Mutating a minibinder against an HNH domain-containing protein

The target was an HNH domain-containing protein from Alteromonadales, or possibly one domain of it.

Target sequence: MSALRDELLYPELEDFDECPYCGIGEPTTLDHYLPKEEFPEFSVLSTNLIPVCGVCNSNYKGRIWIKNGNRLFLHTYYDQFPDEYLLEASVTVTNKVVINFSTIFVAAEPYFCNIFNHHFDKLCLNKRYKRKASAEIIRKRRSLERVYRRNNSANDISNFLREEANGLEIDYSKIIGKLFYIELCQTQ

Starting binder sequence: DDDDDDDDSPARRERREFLEKFRRRFGSLDGLLARVLFQLAENFLGATTAEERRRAAEAVFRFLEDDD

Predicted structure:
Amino acid sequence: MSALRDELLYPELEDFDECPYCGIGEPTTLDHYLPKEEFPEFSVLSTNLIPVCGVCNSNYKGRIWIKNGNRLFLHTYYDQFPDEYLLEASVTVTNKVVINFSTIFVAAEPYFCNIFNHHFDKLCLNKRYKRKASAEIIRKRRSLERVYRRNNSANDISNFLREEANGLEIDYSKIIGKLFYIELCQTQ
Amino acid sequence: DDDDDDDDSPARRERREFLEKFRRRFGSLDGLLARVLFQLAENFLGATTAEERRRAAEAVFRFLEDDD
């Protein structure tokens, strides 16, 4: 195994173990951002090699990167995220829980947001994020039952869910950027 | 935090900064899940009657549908 391949795929354990395209999968493959079949001259350039999960690489991106002059995927090295929230979640509770994820369009950054919208769509991130949210809530079912049964209290259930949400943010804050993220959430 | 073997450090540092920036730029999945839980919590606070609370609890206790 080459030293470059090892450095790209196997970072230090505490740093990052999530796919930069989706945030879900483990980045065990290298995506040729510019496909090697069309751009063999860039096939070994380290900035053209992005560590991503197999699902993003093979199932969704494949060899595509552009359509009609418009890029379809963010480039991990070269695209700069605006200092704004770009994703939102919507939850409604009626006879069932309905969850949707969508992108937020920042009017000051139309070029970036157009690429990000394509990225979100082409990687099927709404559906993939819904599955993760469903699993998270299902995992909490028994704790929710205990909290609800103890007092039959909406307030106690709400407090439990807020504490679980805070726990998710604290776990992320062990990564260098999480304190910054907590401030953004509080300021909206 | 091995920050300082100069022959290895420049490539390793650049890669670490790259991965850190990328994770920040994407917004973490944990942050999105936290927002889901916060919004679910707000829906429970809005349940002002015992029947509304029962309905909301039952909705949470079911599997979410994911066939869309």

All structures and binding outcomes described here were computed, and none was measured experimentally.

The first trial made the mutation R53H in the binder's third helix, where Arg53 lay against the target's Ala154. Judged against the starting design, the variant's predicted hold was neither firmer nor looser. It could not be placed reliably on the target, so the histidine's contacts remained unknown, and the mutation was not kept.

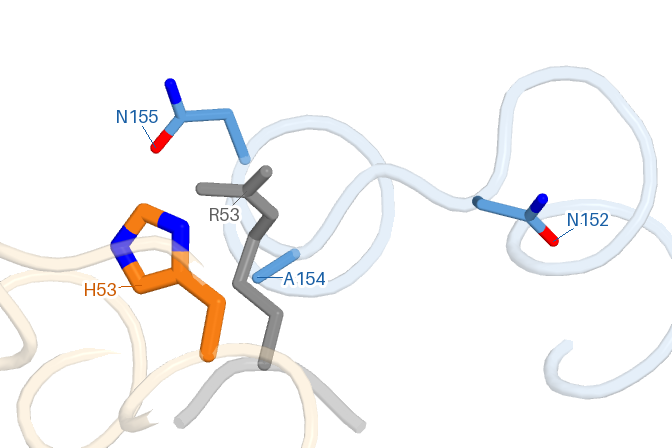
R53H is shown near the target's Asn152 and Ala154, with the old side chain gray, the new one orange and target residues blue. The close-ups each come from a single predicted structure, whose polar contacts are dashed; the text counts only contacts that most of the models share.

The second trial combined D30L, L37H, R54W and L64H. In the binder's second helix, Asp30 touched the target's Leu168, and Leu37 met its Lys140, Glu164 and Ala165. In the third, Arg54 grazed the target's Tyr148 and Leu64 touched its Ile137. Given these mutations, the binder was predicted to bind about as before, and none was retained. His37 hydrogen-bonded to the target's Lys140 and Trp54 settled against its Tyr148, while Leu30 and His64 made only glancing contact. Gains and losses may have cancelled.

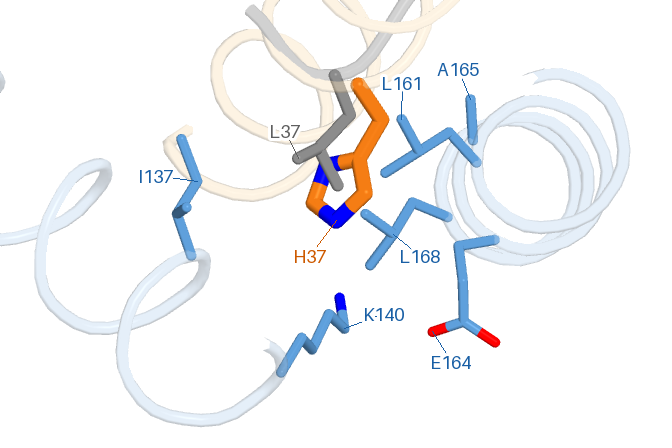
L37H is shown among the target's Lys140, Glu164, Ala165 and Leu168.

The third trial changed the same Leu37 alone, with L37D. Binding was predicted to be compromised, and leucine stayed. No dependable structure emerged, but a short, negative side chain would plausibly lose packing and be repelled by the target's Glu164.

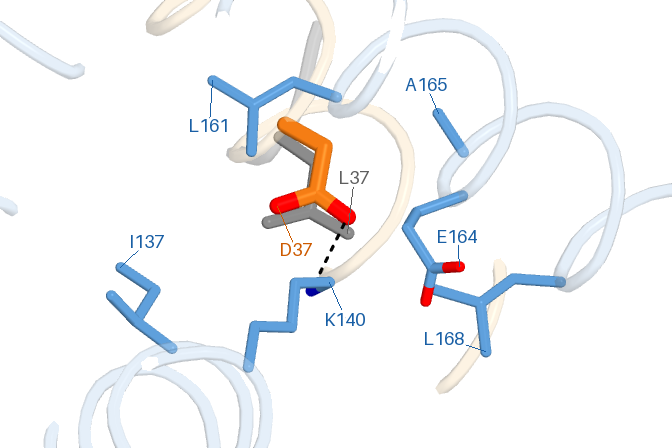
L37D is shown with the target's Lys140, Glu164 and Ala165.

The fourth trial made F22M in the binder's first helix, where Phe22 rested on the target's Pro20 and Tyr21. The modelled hold was about as firm as that of the starting design, which remained the best so far. Methionine preserved a hydrophobic side chain, but its placement was too uncertain to interpret.

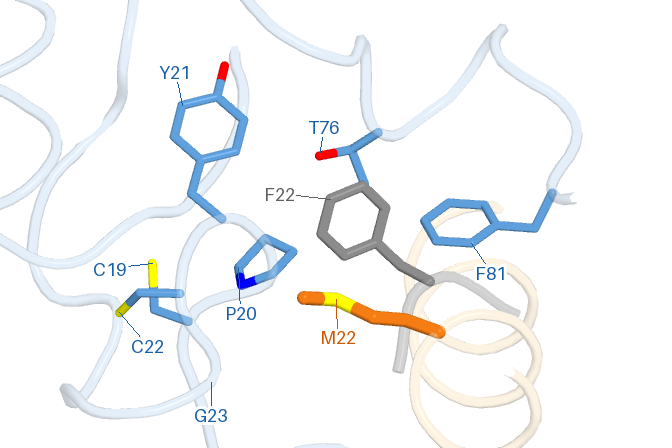
F22M is shown beside the target's Pro20, Tyr21 and Phe81.

The fifth trial, R12Q, removed a first-helix charge that only brushed the target's Glu7 and Glu12. With glutamine, the binder was expected to bind no differently, and the mutation was dropped. The new contacts could not be assigned, although the result suited a peripheral position.

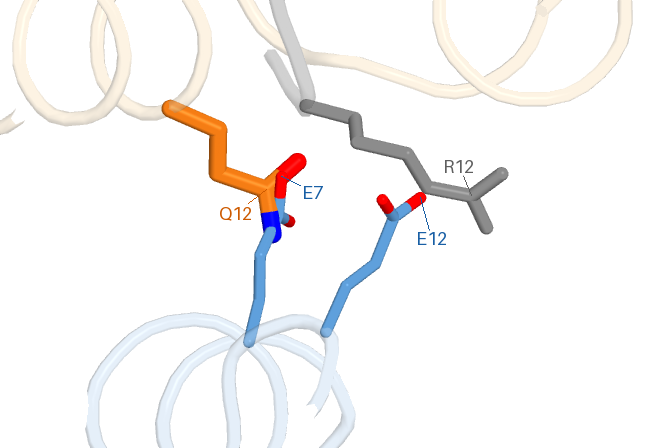
R12Q is overlaid on the earlier design's pose, near the target's Glu7 and Glu12.

The sixth trial made L33A in the second helix, shortening a leucine that touched the target's Ala133. Predicted binding was greatly improved, and the variant became the best design so far. The binder shifted, bringing its Ala33 against the target's Glu136. Its first helix gained contacts with the target's Leu74, Thr76 and Tyr77, although contacts with Pro20 and Leu161 were lost. Leucine had probably been too bulky to let the binder seat well against this target helix.

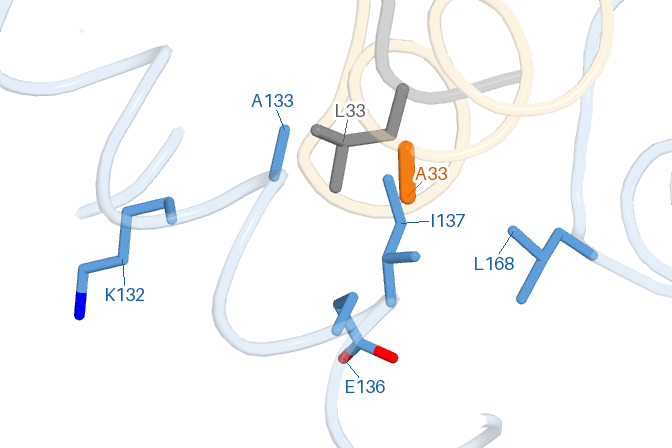
L33A is shown facing the target's Lys132, Ala133 and Glu136.

The seventh trial made R35M in the second helix, where Arg35 leaned on the target's Ala89. Judged against the best design so far, the predicted hold was looser, and arginine was kept. Methionine touched the target's Leu87, Ala89, Phe101 and Leu179, but the binder's first helix lost contact with the target's Tyr77 and Glu84. Extra hydrophobic packing at one site apparently did not offset losses elsewhere.

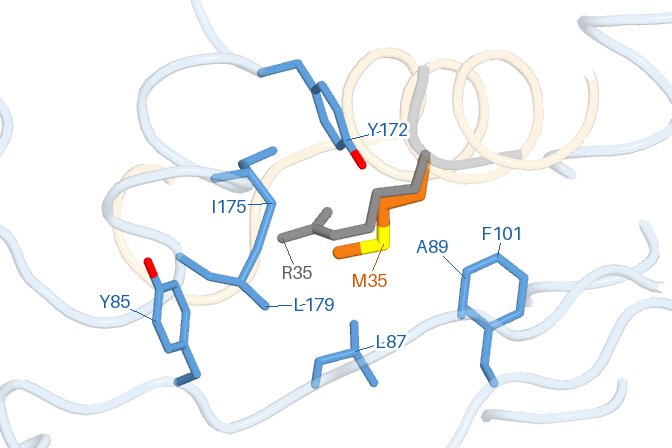
R35M is shown with the target's Leu87, Ala89, Phe101 and Leu179.

The eighth trial made L32I, also in the second helix, where Leu32 lay against the target's Phe101 and Tyr129. Given isoleucine, the binder was predicted to bind better, and L32I was carried forward with L33A. Ile32 kept both aromatic partners and also reached the target's Lys132 and Ala133. Nearby, the binder's Leu29 met the target's Ile24, and its Arg35 hydrogen-bonded to the target backbone at Leu87. A side chain branching closer to the backbone seemed to fit this space better.

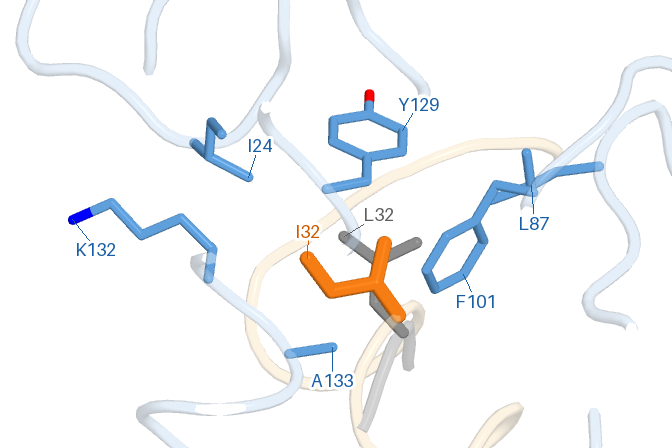
L32I is shown among the target's Phe101, Tyr129, Lys132 and Ala133.

The ninth trial repeated R35M on this new background. Besides its hydrogen bond, Arg35 now touched the target's Leu87 and Tyr172 and formed a salt bridge with its Glu169. Binding was again predicted to suffer, and the mutation was rejected. Methionine found hydrophobic partners, including the target's Leu87, Phe101 and Ile175, but could make neither polar interaction, which probably contributed.

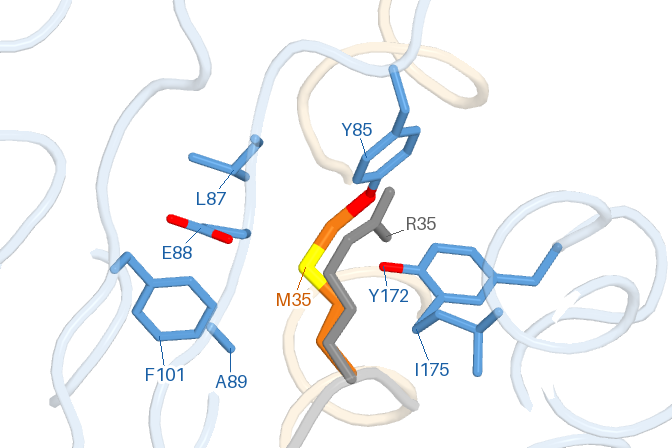
R35M is shown with the target's Leu87, Glu88, Phe101 and Ile175.

The tenth trial, K21D, reversed the charge of a first-helix lysine lying on the target's Phe81. The computed hold was far looser than that of the best design so far, so lysine stayed. Asp21 still touched the same ring, but the binder's second helix lost contacts with the target's Ile24, Lys132 and Ala89. Repulsion from the target's nearby Asp83 was one possibility, though the local contacts did not explain so large an effect.

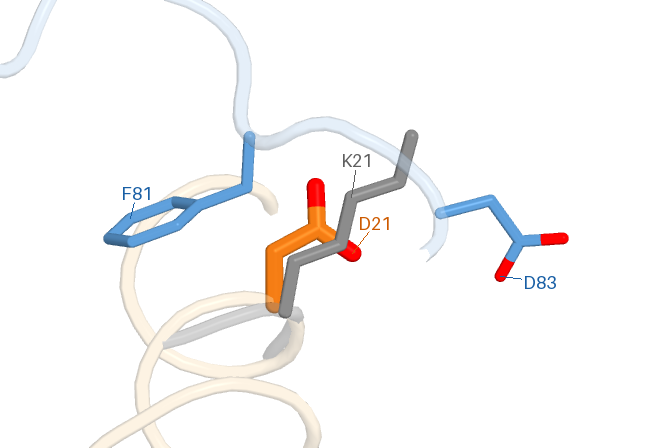
K21D is shown beside the target's Phe81 and Asp83.

The eleventh trial combined A11K, A41V, E42Q and A59Y across all three helices. Ala11 touched the target's Tyr77, Ala41 sat against its Ser158, Leu161 and Arg162, Glu42 formed a salt bridge with that arginine, and Ala59 met the target's Asn95 and Lys96. So altered, the binder was predicted to bind far worse, and the set was discarded. No reliable pose was obtained. Crowding at the alanine sites or loss of the salt bridge could have been responsible.

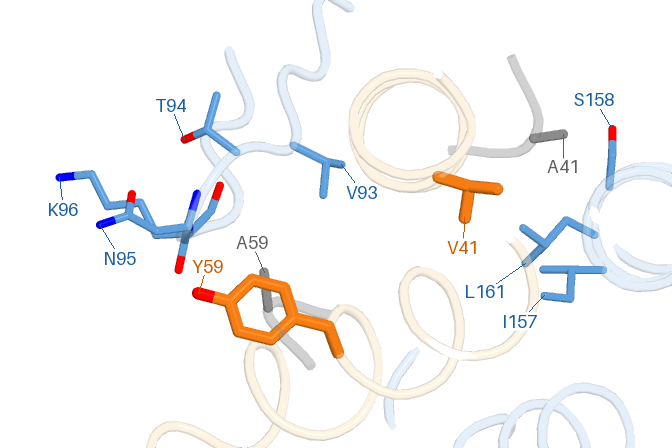
A59Y and A41V are overlaid on the earlier design's pose, near the target's Asn95, Lys96, Ser158 and Leu161.

The twelfth trial combined F22V, S28K, R62S and F63L. Phe22 covered the target's loop from Pro20 to Gly23 and its Phe81, while Ser28, in a binder loop, skimmed the target's Gly23 and Ile24. In the third helix, Arg62 hydrogen-bonded to the target backbone at Asn95, and Phe63 touched the target's Val97, Ile99 and Ser134. Predicted binding was severely compromised, and nothing was kept. The variant's placement was uncertain. Losing two aromatic rings may have mattered, but no single mutation could be blamed.

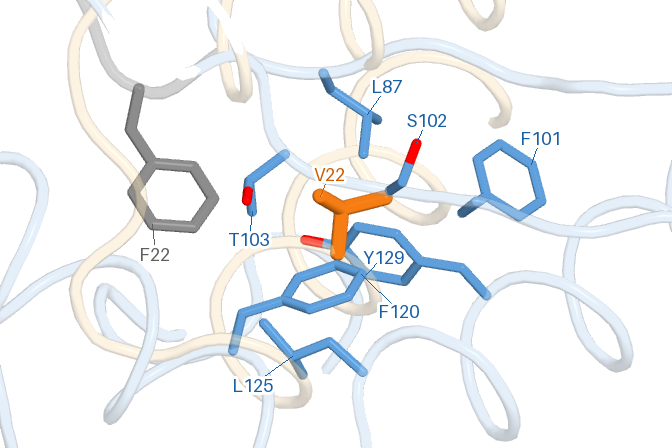
F22V is overlaid on the earlier design's pose, with the target's Leu87, Phe101, Phe120 and Tyr129 drawn.

The thirteenth trial made R35L, replacing the arginine that linked the target's Leu87 and Glu169. The modelled hold was looser, and arginine remained. Leucine touched the target's Leu87, Phe101 and Tyr172 but offered no polar group. Together with the methionine results, this suggested that hydrophobic contact alone could not replace arginine here.

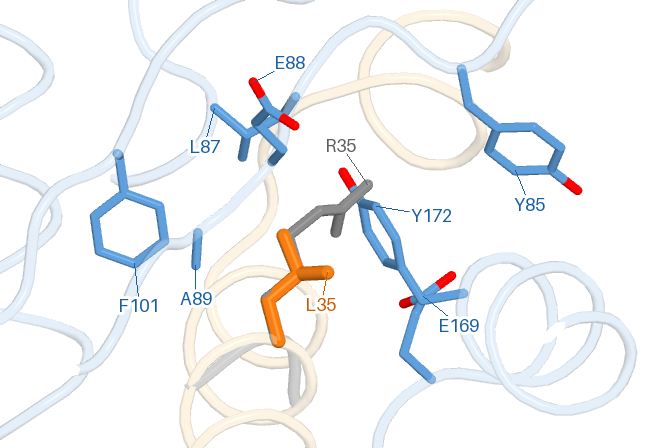
R35L is shown among the target's Leu87, Phe101, Glu169 and Tyr172.

The fourteenth trial combined R15L, L37Q, F38R and G46N. In the first helix, Arg15 paired with the target's Asp17 and touched its Pro51 and Thr76. In the second, Leu37 lay among the target's Ile137, Lys140, Glu164 and Ala165, Phe38 covered a target patch including Ala165, Tyr172 and Ile176, and Gly46 had no steady partner. With all four, the binder was expected to bind worse, and they were set aside. Leu15 lost the salt bridge and Gln37 left the target's Glu164 and Ala165, whereas Arg38 gained a hydrogen bond to its Asn166. The losses may have dominated, but the effects could not be separated.

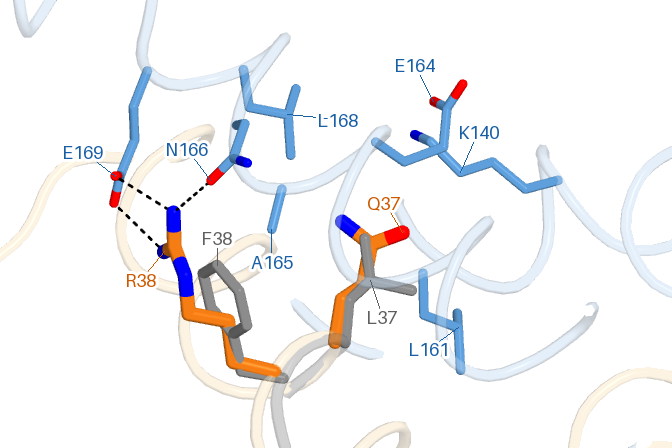
L37Q and F38R are shown with the target's Lys140, Leu161, Ala165 and Asn166.

The fifteenth trial, A33L, restored the original leucine where Ala33 touched the target's Glu136. Binding was predicted to be greatly impaired, and alanine was retained. Leu33 touched the target's Ala133 as well as Glu136, but the binder's Ile32 lost its own contact with that alanine, and its Leu29 parted from the target's Ile24. This reversal supported the inference that bulk at position 33 disturbed the seating of its neighbors.

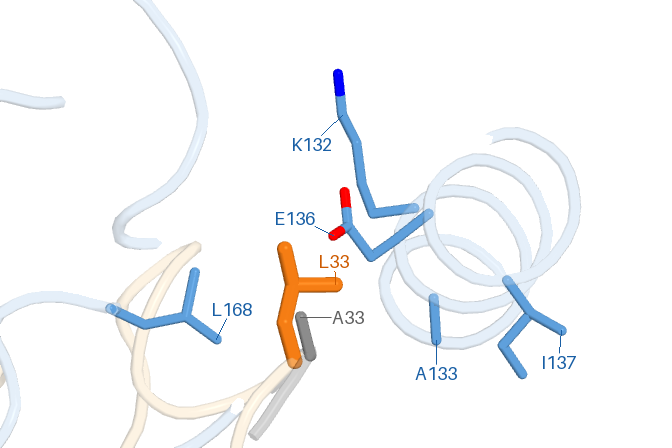
A33L is shown facing the target's Ala133, Glu136 and Ile137.

The sixteenth trial combined A11L, R25K, F38R and A56V. Ala11 touched the target's Tyr77, and Arg25, late in the first helix, engaged the target loop from Asp83 to Leu86. Phe38 covered the target patch around Ala165, while Ala56, in the third helix, scarcely reached the target's Val93. Judged against the best design so far, the predicted hold was firmer, and all four were carried forward.

Leu11 spanned the target's Ser46 and Tyr77, and Val56 rested on its Val93. Lys25 gave up a salt bridge with the target's Asp83 but hydrogen-bonded to that residue's backbone. Arg38 hydrogen-bonded to the target's Asn166 and paired with its Glu169. Fuller packing and complementary charge probably helped, although no mutation could be credited alone.

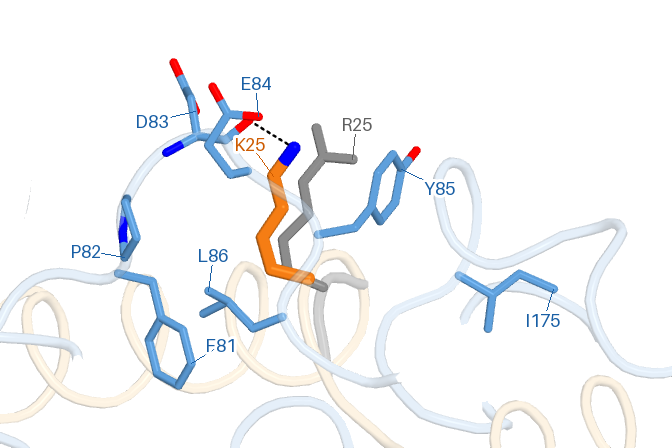
R25K is shown along the target's Asp83, Glu84, Tyr85 and Leu86.

The seventeenth trial combined R12E, I32Y, A33I and R35N. Arg12 grazed the target's Glu7, Pro11 and Asp15, Ile32 met its Phe101, Tyr129 and Ala133, Ala33 touched its Glu136, and Arg35 hydrogen-bonded to its Leu87 backbone. Given these mutations, the binder was predicted to bind far worse, and none was adopted. On the binder, Glu12 now sat near a like charge, the target's Glu7. Tyr32 left the earlier partners for the target's Leu87, Ile33 added bulk against its Ala133, and Asn35 hardly reached its Ala89. Any of these could have contributed.

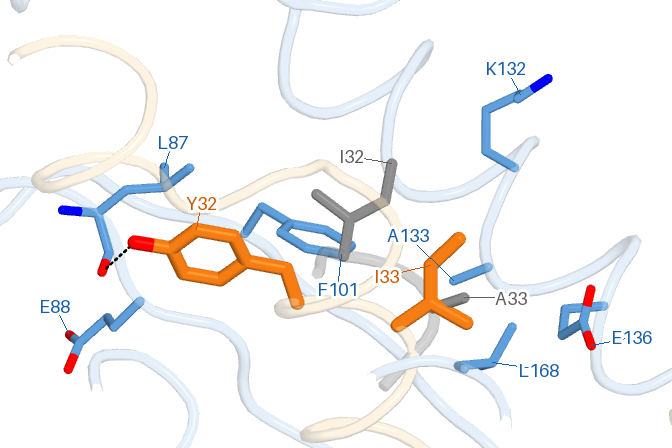
I32Y and A33I are shown with the target's Leu87, Phe101, Ala133 and Glu136.

The best design overall came from the sixteenth trial and carried A11L, R25K, L32I, L33A, F38R and A56V. Its interface was modelled with confidence, and its predicted binding was far better than that of the start.

Final binder sequence: DDDDDDDDSPLRRERREFLEKFRRKFGSLDGIAARVLRQLAENFLGATTAEERRRVAEAVFRFLEDDD

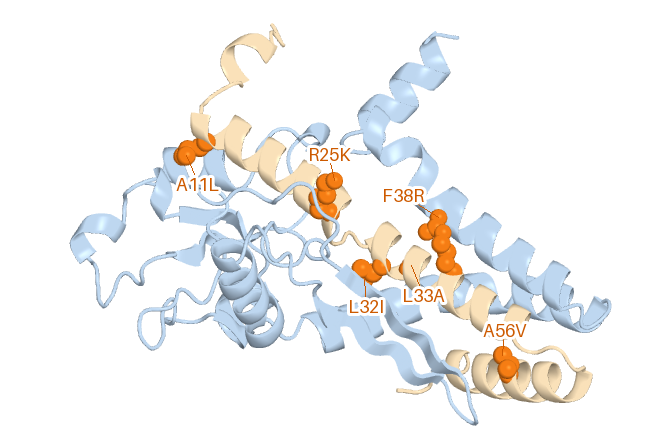
The final complex is shown with the target pale blue, the binder pale orange and side chains that differ from the start as orange spheres.

The predictions favored a closely seated second helix, with a small alanine at binder position 33, isoleucine at 32 against the target's Phe101 and Tyr129, and arginine at 35 reaching the target backbone at Leu87. They also preferred leucine at binder position 37 and lysine at 21 to aspartate. In the model, the binder's Phe18, Phe22, Phe26, Val36, Phe44, Phe61 and Phe63 supplied broad hydrophobic packing, while its Arg23, Arg38 and Glu42 paired with the target's Glu18, Glu169 and Arg162. Leucine at 11, lysine at 25, arginine at 38 and valine at 56 were favored only as a group. The clearest changes to avoid, according to the predictions, were bulk at 33, a purely hydrophobic side chain at 35, and aspartate at 21 or 37.